Q: Which surface of the target does the binder cover?

A: The target is a DUF2642 domain-containing protein from Bacillaceae, and the binder is a nanobody, a single antibody domain. It covers a mixed patch: two helical stretches, neighbouring strands with a greasy, aromatic character, and a few loops. Both the structures and the verdicts below are computed, from a model that scores predicted interfaces; nothing here is measured.

Target sequence: MEKNYPSFIHLIDSYLYETLKQLNQKEVIVQTTKGTVSGYLKKVMPDHIVVYSGGSDFHIRIQQIVWVIPKR

Starting binder sequence: QVQLQESGGGLVQAGGSLRLSCAVSGSISSIYNLGWYRQAPGKQREFVASITSGGRIVYRDSVKGRFTISRDNAKNTVYLQMNSLKPEDTAVYYCNALDILSVSDGRYRLYWGQGTQVTVSS

Predicted structure:
Amino acid sequence: MEKNYPSFIHLIDSYLYETLKQLNQKEVIVQTTKGTVSGYLKKVMPDHIVVYSGGSDFHIRIQQIVWVIPKR
Amino acid sequence: QVQLQESGGGLVQAGGSLRLSCAVSGSISSIYNLGWYRQAPGKQREFVASITSGGRIVYRDSVKGRFTISRDNAKNTVYLQMNSLKPEDTAVYYCNALDILSVSDGRYRLYWGQGTQVTVSS
């Protein structure tokens, strides 16, 4: 039932998800609704990402991501 | 180069409403993310709301249901309608634009306005 699955998943911005995939396994700055997380983009899943920062894995729901940019 | 100019701030009683405007000197249709942030004295700047060129909208939890972000591409303007205002909403409100030029090349530009004061009295 791919039409129903894309409907649920398409609540996320496809440009944001494609950008996250391109930045996978790179250093990033992630603006969230609650603050900024800077670190290594360890994993990108359709519903969340994992950023390694300061010795900890941060699990961030994509719905809480405002934007992501590469860390220079 | 993009310039951002906020307006619409002021003094309002708790429970009241204000509409903030952010005039953008270039076309907003090409800008990926437009948003509002706020900073109260002695506090860190915090996210309020954003809207992408694709229409994705995100809010800070504490403003959901009270604030509405919108954009008018013909007028190159971003709005923040603020209803049911609380003293805790008192802050300088900043407009923000993220222009992503190339993800693979790491090229982006962040722009900030100068801010507009919102003061909510109890």

Q: How does the starting binder sit there?

A: Residues are numbered sequentially along each chain. In the binder's CDR3, Leu98 and Leu110 pack on target Trp67, Val103 packs on target Thr19 and Gln22, and Tyr108 packs on target Ile69 and Pro70. CDR1 supplies Tyr32, against target Tyr15, and Asn33, hydrogen-bonded to the backbone of target Val66. In CDR2, Arg56 reaches target Asp13 and the backbone of Ile62 and Ile65. Framework residues Tyr37 and Phe47 add contacts with target Gln31, Trp67, Thr33 and Val66. Each round tests one mutation on the current lead, at first this binder, and a mutation is kept only if it is predicted to improve binding.

Round 1: Tyr108Trp

Q: Is Tyr108Trp, in CDR3, likely to hurt the interaction with the target?

A: No, it is predicted to help, and it becomes part of the current lead. Tyr108 packs on target Ile69 and Pro70. Trp108 keeps both contacts and adds a hydrogen bond to the backbone of Pro70. Trp's larger aromatic surface, together with its polar ring nitrogen, probably suits this greasy strand edge.

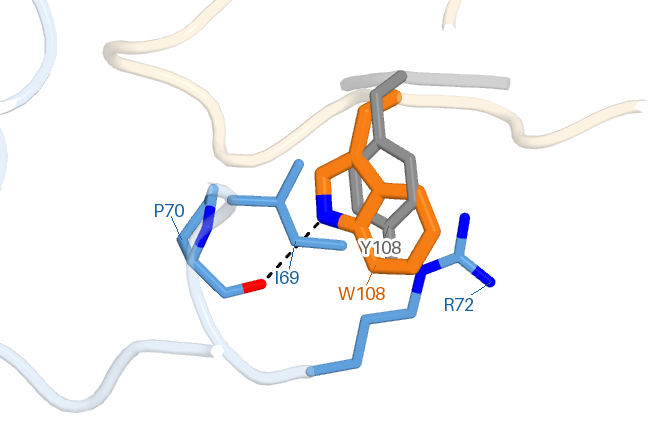
Tyr108 (gray) and Trp108 (orange) on the binder, beside target residues Ile69, Pro70 and Arg72 (blue). The close-ups each come from a single predicted structure, whose polar contacts are dashed; the text counts only contacts that most of the models share.

Round 2: Arg56Lys

Q: Is the binder with Arg56Lys, in CDR2, a worse binder than the current lead?

A: Yes, it is predicted to bind far worse, so Arg56 stays. Arg56 packs on target Asp13 and hydrogen-bonds to the backbone of Ile62 and Ile65. With Lys56 the model finds no placement it trusts, so the new contacts can't be read. Lys keeps the positive charge but has fewer hydrogen-bonding groups, which suggests that charge alone is not enough here.

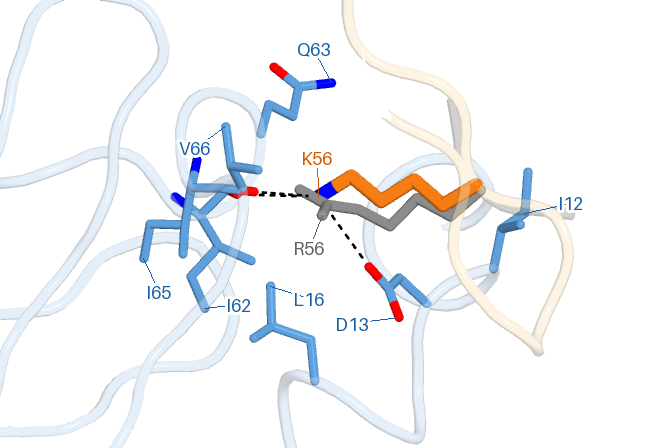
Arg56 and its replacement Lys56 near target residues Ile12, Asp13, Leu16, Ile62, Gln63, Ile65 and Val66.

Round 3: Trp108Met

Q: Does Trp108Met, at the CDR3 position from round 1, do anything to binding at all?

A: Yes, it is predicted to weaken it, and Trp108 stays. Trp108 packs on target Ile69 and Pro70 and hydrogen-bonds to the Pro70 backbone. Met108 still touches Ile69 and picks up Thr19, but loses Pro70 altogether. Met is greasy but not aromatic, and its side chain can't replace the lost hydrogen bond, a likely reason for the drop.

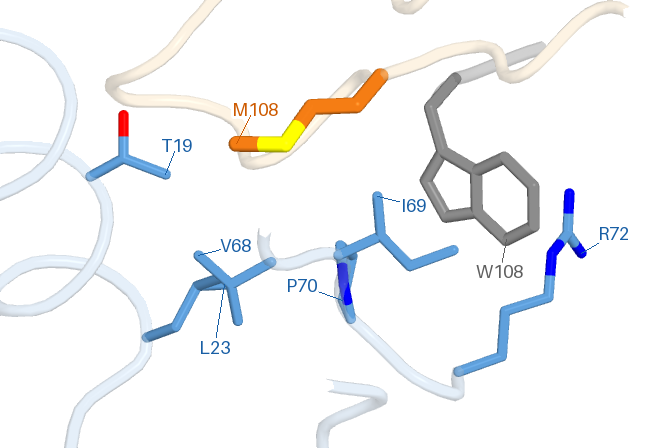
Trp108 and its replacement Met108 near target residues Thr19, Leu23, Val68, Ile69, Pro70 and Arg72.

Round 4: Tyr32Lys

Q: Consider Tyr32Lys, in CDR1. Does it raise, lower or preserve binding to the target?

A: The prediction is that it lowers binding, so Tyr32 stays. In the current lead, Tyr32 packs on target Tyr15 and hydrogen-bonds to target Asp13. Lys32 still packs on Tyr15 but loses the bond to Asp13. A positive charge might seem welcome near an acidic residue, yet it does not make up for losing Tyr's aromatic ring and hydroxyl.

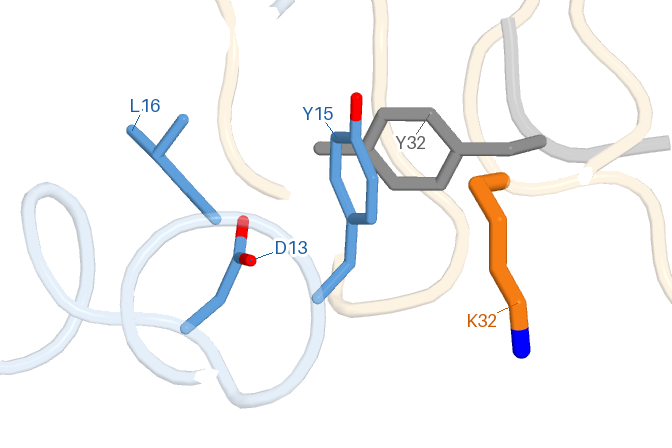
Tyr32 and its replacement Lys32 near target residues Asp13, Tyr15 and Leu16.

Round 5: Leu98Tyr

Q: Is Leu98Tyr, early in CDR3, likely to hurt the interaction?

A: Yes, the model expects it to hurt badly, and Leu98 stays. Leu98 packs on target Trp67 and Ile69. With Tyr98 the predicted complex is too uncertain to show what the new side chain touches. Tyr is bulkier and more polar than Leu, so it may simply not fit this greasy spot.

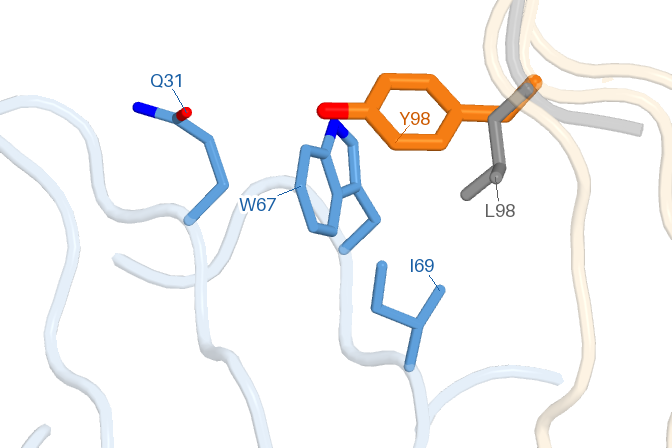
Leu98 and its replacement Tyr98, with the variant laid onto the earlier design's pose, near target residues Gln31, Trp67 and Ile69.

Round 6: Val103Pro

Q: Is the binder with Val103Pro, in CDR3, a worse binder than the current lead?

A: Yes, it is predicted to bind worse, and Val103 stays. Val103 packs on target Thr19, Gln22 and Leu23, along a helix. Pro103 keeps only a faint touch on Gln22. Pro is rigid and restricts the backbone, which may keep the loop from settling against that helix.

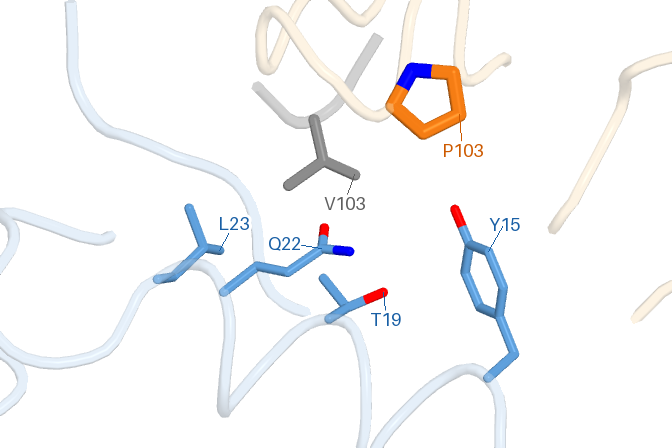
Val103 and its replacement Pro103 near target residues Tyr15, Thr19, Gln22 and Leu23.

Round 7: Tyr32Phe

Q: Does Tyr32Phe, back in CDR1, do anything to binding at all?

A: Yes, it is predicted to weaken it, so Tyr32 stays again. Tyr32 packs on target Tyr15 and hydrogen-bonds to Asp13; Phe32 holds no lasting contact with the target. The only chemical difference is Tyr's hydroxyl group, so that group probably helps keep the ring in place. Lys32 kept the packing without the ring, Phe32 keeps the ring without the packing, and neither matches Tyr.

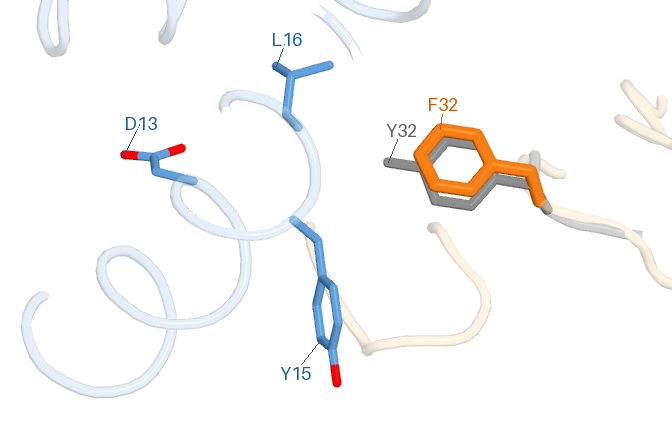
Tyr32 and its replacement Phe32 near target residues Asp13, Tyr15 and Leu16.

Round 8: Arg109Glu

Q: Consider Arg109Glu, late in CDR3. Does it raise, lower or preserve binding?

A: It is predicted to raise binding, and Glu109 joins the current lead. The contacts don't explain why: neither Arg109 nor Glu109 holds a steady contact with the target. The mutation does turn a positive charge negative, and the target has a positive residue, Arg72, at this site. Less repulsion is a possible reason, but only a tentative one.

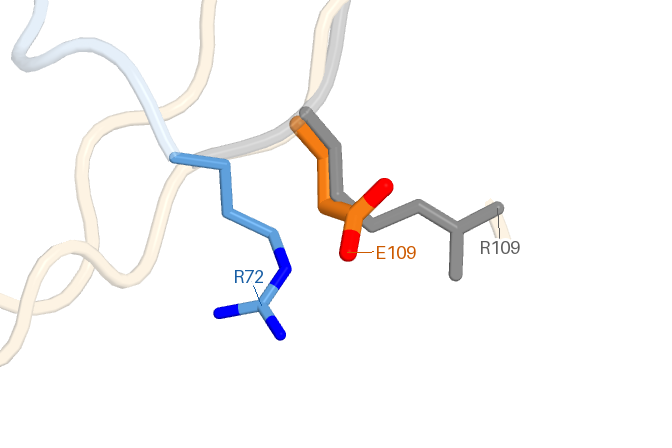
Arg109 and its replacement Glu109, with target residue Arg72.

Round 9: Asn33Ser

Q: Is Asn33Ser, in CDR1, likely to hurt the interaction with the target?

A: Yes, and the predicted loss is large, so Asn33 stays. Asn33 hydrogen-bonds to the backbone of target Val66 and packs on target Trp67. With Ser33 no dependable placement emerges, so its contacts are unknown. Ser is polar too, but shorter, and may not span the same distance.

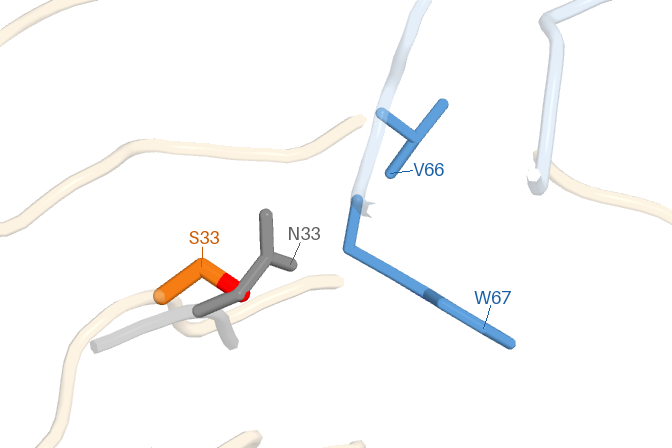
Asn33 and its replacement Ser33 near target residues Val66 and Trp67.

Round 10: Asn33Glu

Q: Is the binder with Asn33Glu, at the same CDR1 position, a worse binder than the current lead?

A: Yes, it is predicted to bind far worse, and Asn33 remains. The contacts at stake are again the Val66 backbone and Trp67, and again the model reaches no clear placement. Glu is longer than Asn and negatively charged. With Ser too small and Glu larger and charged, the site seems to want a neutral polar side chain of about Asn's size.

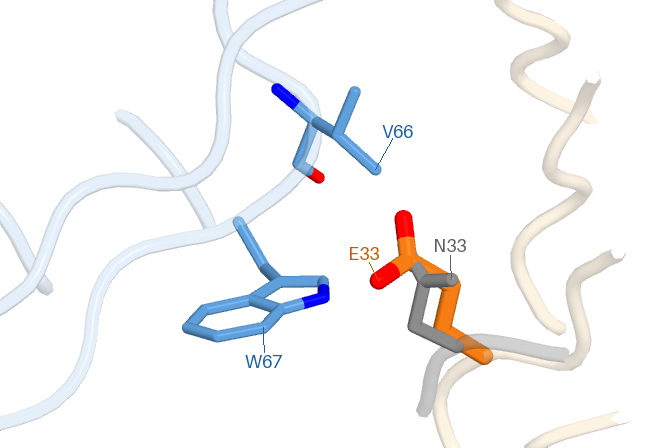
Asn33 and its replacement Glu33, with the variant laid onto the earlier design's pose, near target residues Val66 and Trp67.

Round 11: Val103Ile

Q: Does Val103Ile, in CDR3, do anything to binding at all?

A: Yes, it is predicted to strengthen it, and Ile103 enters the current lead. Val103 and Ile103 pack on the same three target residues, Thr19, Gln22 and Leu23. Ile is one carbon larger, so it probably fills the same greasy contact a little more fully.

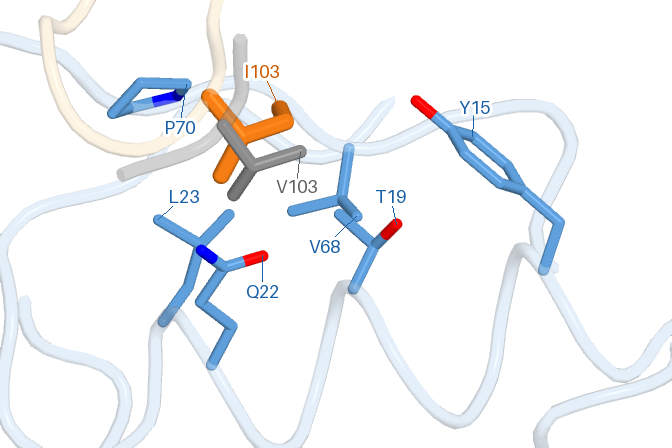
Val103 and its replacement Ile103 near target residues Tyr15, Thr19, Gln22, Leu23, Val68 and Pro70.

Round 12: Leu98Ile

Q: Consider Leu98Ile, in CDR3. Does it raise, lower or preserve binding?

A: It is predicted to lower binding sharply, so Leu98 stays. The listed contacts don't account for this, since Leu98 and Ile98 both pack on target Trp67 and Ile69. The two side chains are equally greasy but branch differently, so the spot may be sensitive to shape. That would fit the poor result for the bulkier Tyr98 too.

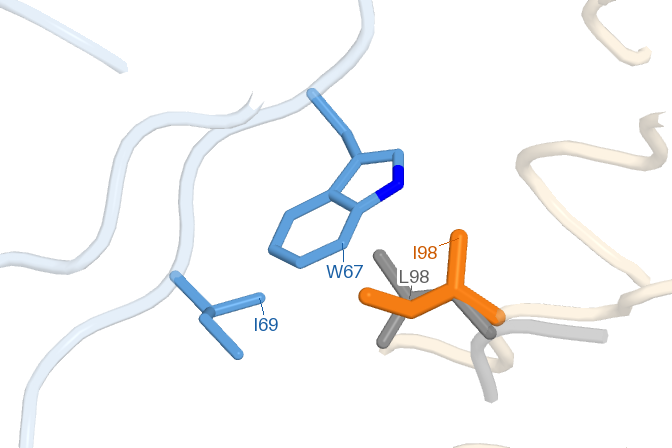
Leu98 and its replacement Ile98 near target residues Trp67 and Ile69.

Round 13: Leu110Tyr

Q: Is Leu110Tyr, at the end of CDR3, likely to hurt the interaction?

A: Yes, a large loss is predicted, and Leu110 stays. Leu110 packs on target Trp67. For Tyr110 the model gives no placement firm enough to read. Tyr's extra bulk and polar hydroxyl may be hard to accommodate where a compact greasy side chain sits.

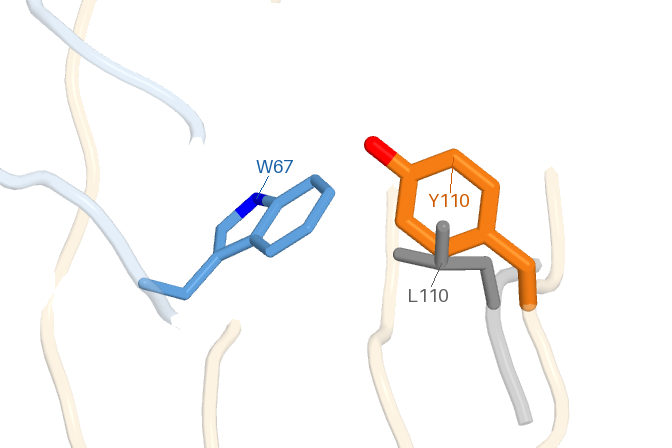
Leu110 and its replacement Tyr110 near target residue Trp67.

Round 14: Trp108Leu

Q: Is the binder with Trp108Leu, in CDR3, a worse binder than the current lead?

A: Yes, it is predicted to bind far worse, so Trp108 stays. Trp108's contacts with target Ile69 and Pro70 disappear, and Leu108 packs on Thr19 instead. The wider interface shifts too: Asn33 loses Trp67 and Leu98 loses Ile69, while Ile103 gains Glu18. Leu, like Met, lacks the aromatic ring and the hydrogen bond, which probably matters here.

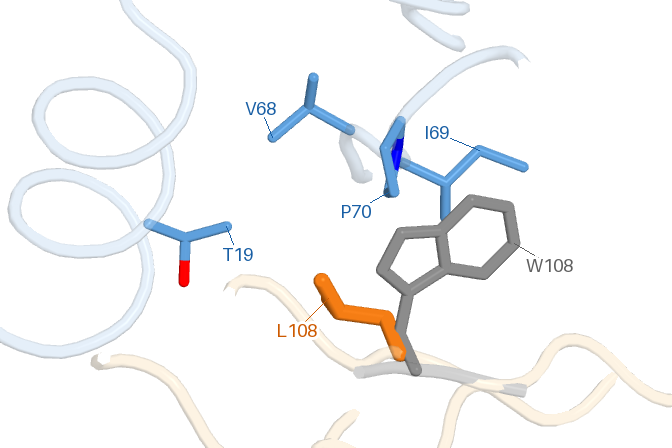
Trp108 and its replacement Leu108, with the old binder laid onto the new pose, near target residues Thr19, Val68, Ile69 and Pro70.

Round 15: Asp105Gln

Q: Does Asp105Gln, in CDR3, do anything to binding at all?

A: Not really; it is predicted to be neutral, and Asp105 stays. Neither Asp105 in the current lead nor Gln105 holds a steady contact with the target, which fits the lack of change. Elsewhere, the binder's Thr52 gains a hydrogen bond to target Asp13, with no clear benefit.

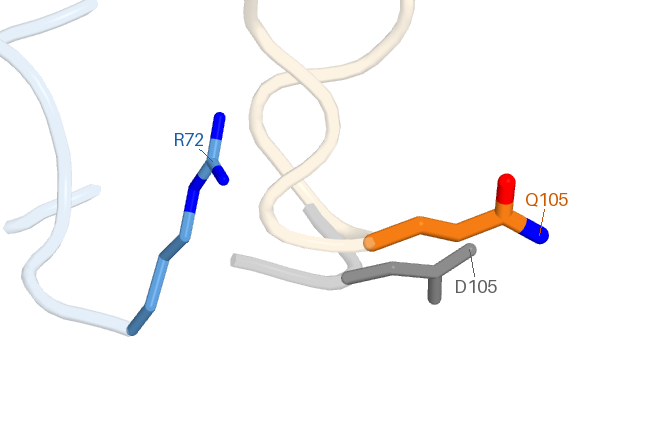
Asp105 and its replacement Gln105, with target residue Arg72.

Round 16: Arg56Leu

Q: Consider Arg56Leu, in CDR2. Does it raise, lower or preserve binding?

A: It is predicted to lower binding greatly, and Arg56 stays. Leu56 still packs on target Asp13 but loses both hydrogen bonds, to the backbone of Ile62 and Ile65. Thr52 gains a bond to Asp13, which doesn't make up for it. Leu has neither charge nor hydrogen-bonding groups, so the loss is unsurprising.

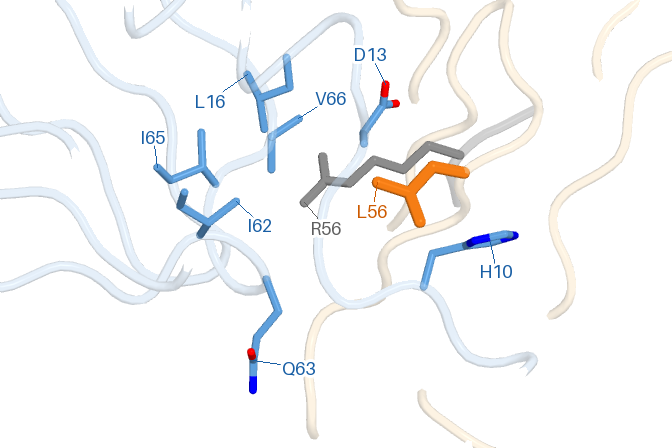
Arg56 and its replacement Leu56 near target residues His10, Asp13, Leu16, Ile62, Gln63, Ile65 and Val66.

Q: Which design is best overall?

A: It is the one carrying Tyr108Trp, Arg109Glu and Val103Ile, predicted to bind far better than the starting binder.

Final binder sequence: QVQLQESGGGLVQAGGSLRLSCAVSGSISSIYNLGWYRQAPGKQREFVASITSGGRIVYRDSVKGRFTISRDNAKNTVYLQMNSLKPEDTAVYYCNALDILSISDGRWELYWGQGTQVTVSS

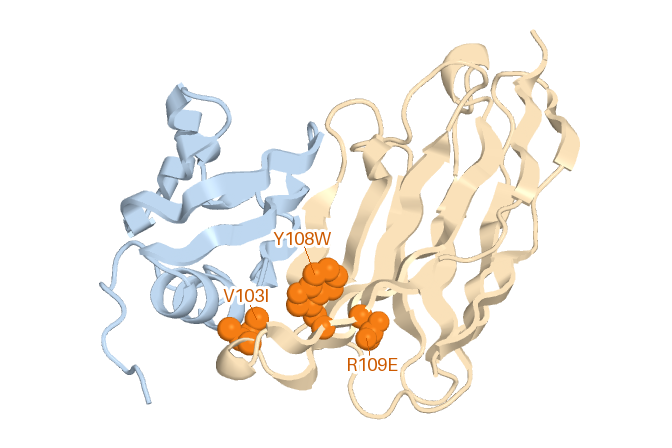
The whole final complex, with the target in pale blue, the binder in pale orange, and the side chains that differ from the start as orange spheres.

Q: What does this target want from a binder?

A: The predictions favor a greasy CDR3 anchored by a few exact polar contacts. Against target Ile69 and Pro70, position 108 favors Trp; Tyr is weaker, and Met and Leu lose ground. Around target Trp67, positions 98 and 110 favor Leu. Tyr is poor at both, and even Ile is poor at 98. Against the helix at Thr19, Gln22 and Leu23, position 103 favors Ile over Val, and Pro is best avoided.

The polar positions look just as demanding. Position 56 favors Arg, which reaches the backbone of Ile62 and Ile65; neither Lys nor Leu replaces it. Position 33 favors Asn, beside Val66 and Trp67, over Ser or Glu. Position 32 favors Tyr, whose ring and hydroxyl seem to work together near Tyr15 and Asp13, though the hydrogen bond to Asp13 is absent from the final model.

At the edge, position 109 favors Glu over Arg for reasons the contacts leave open, and position 105 accepts Asp or Gln alike. Tyr37 and Phe47 also touch the target, but no round tests them, so their importance remains unknown.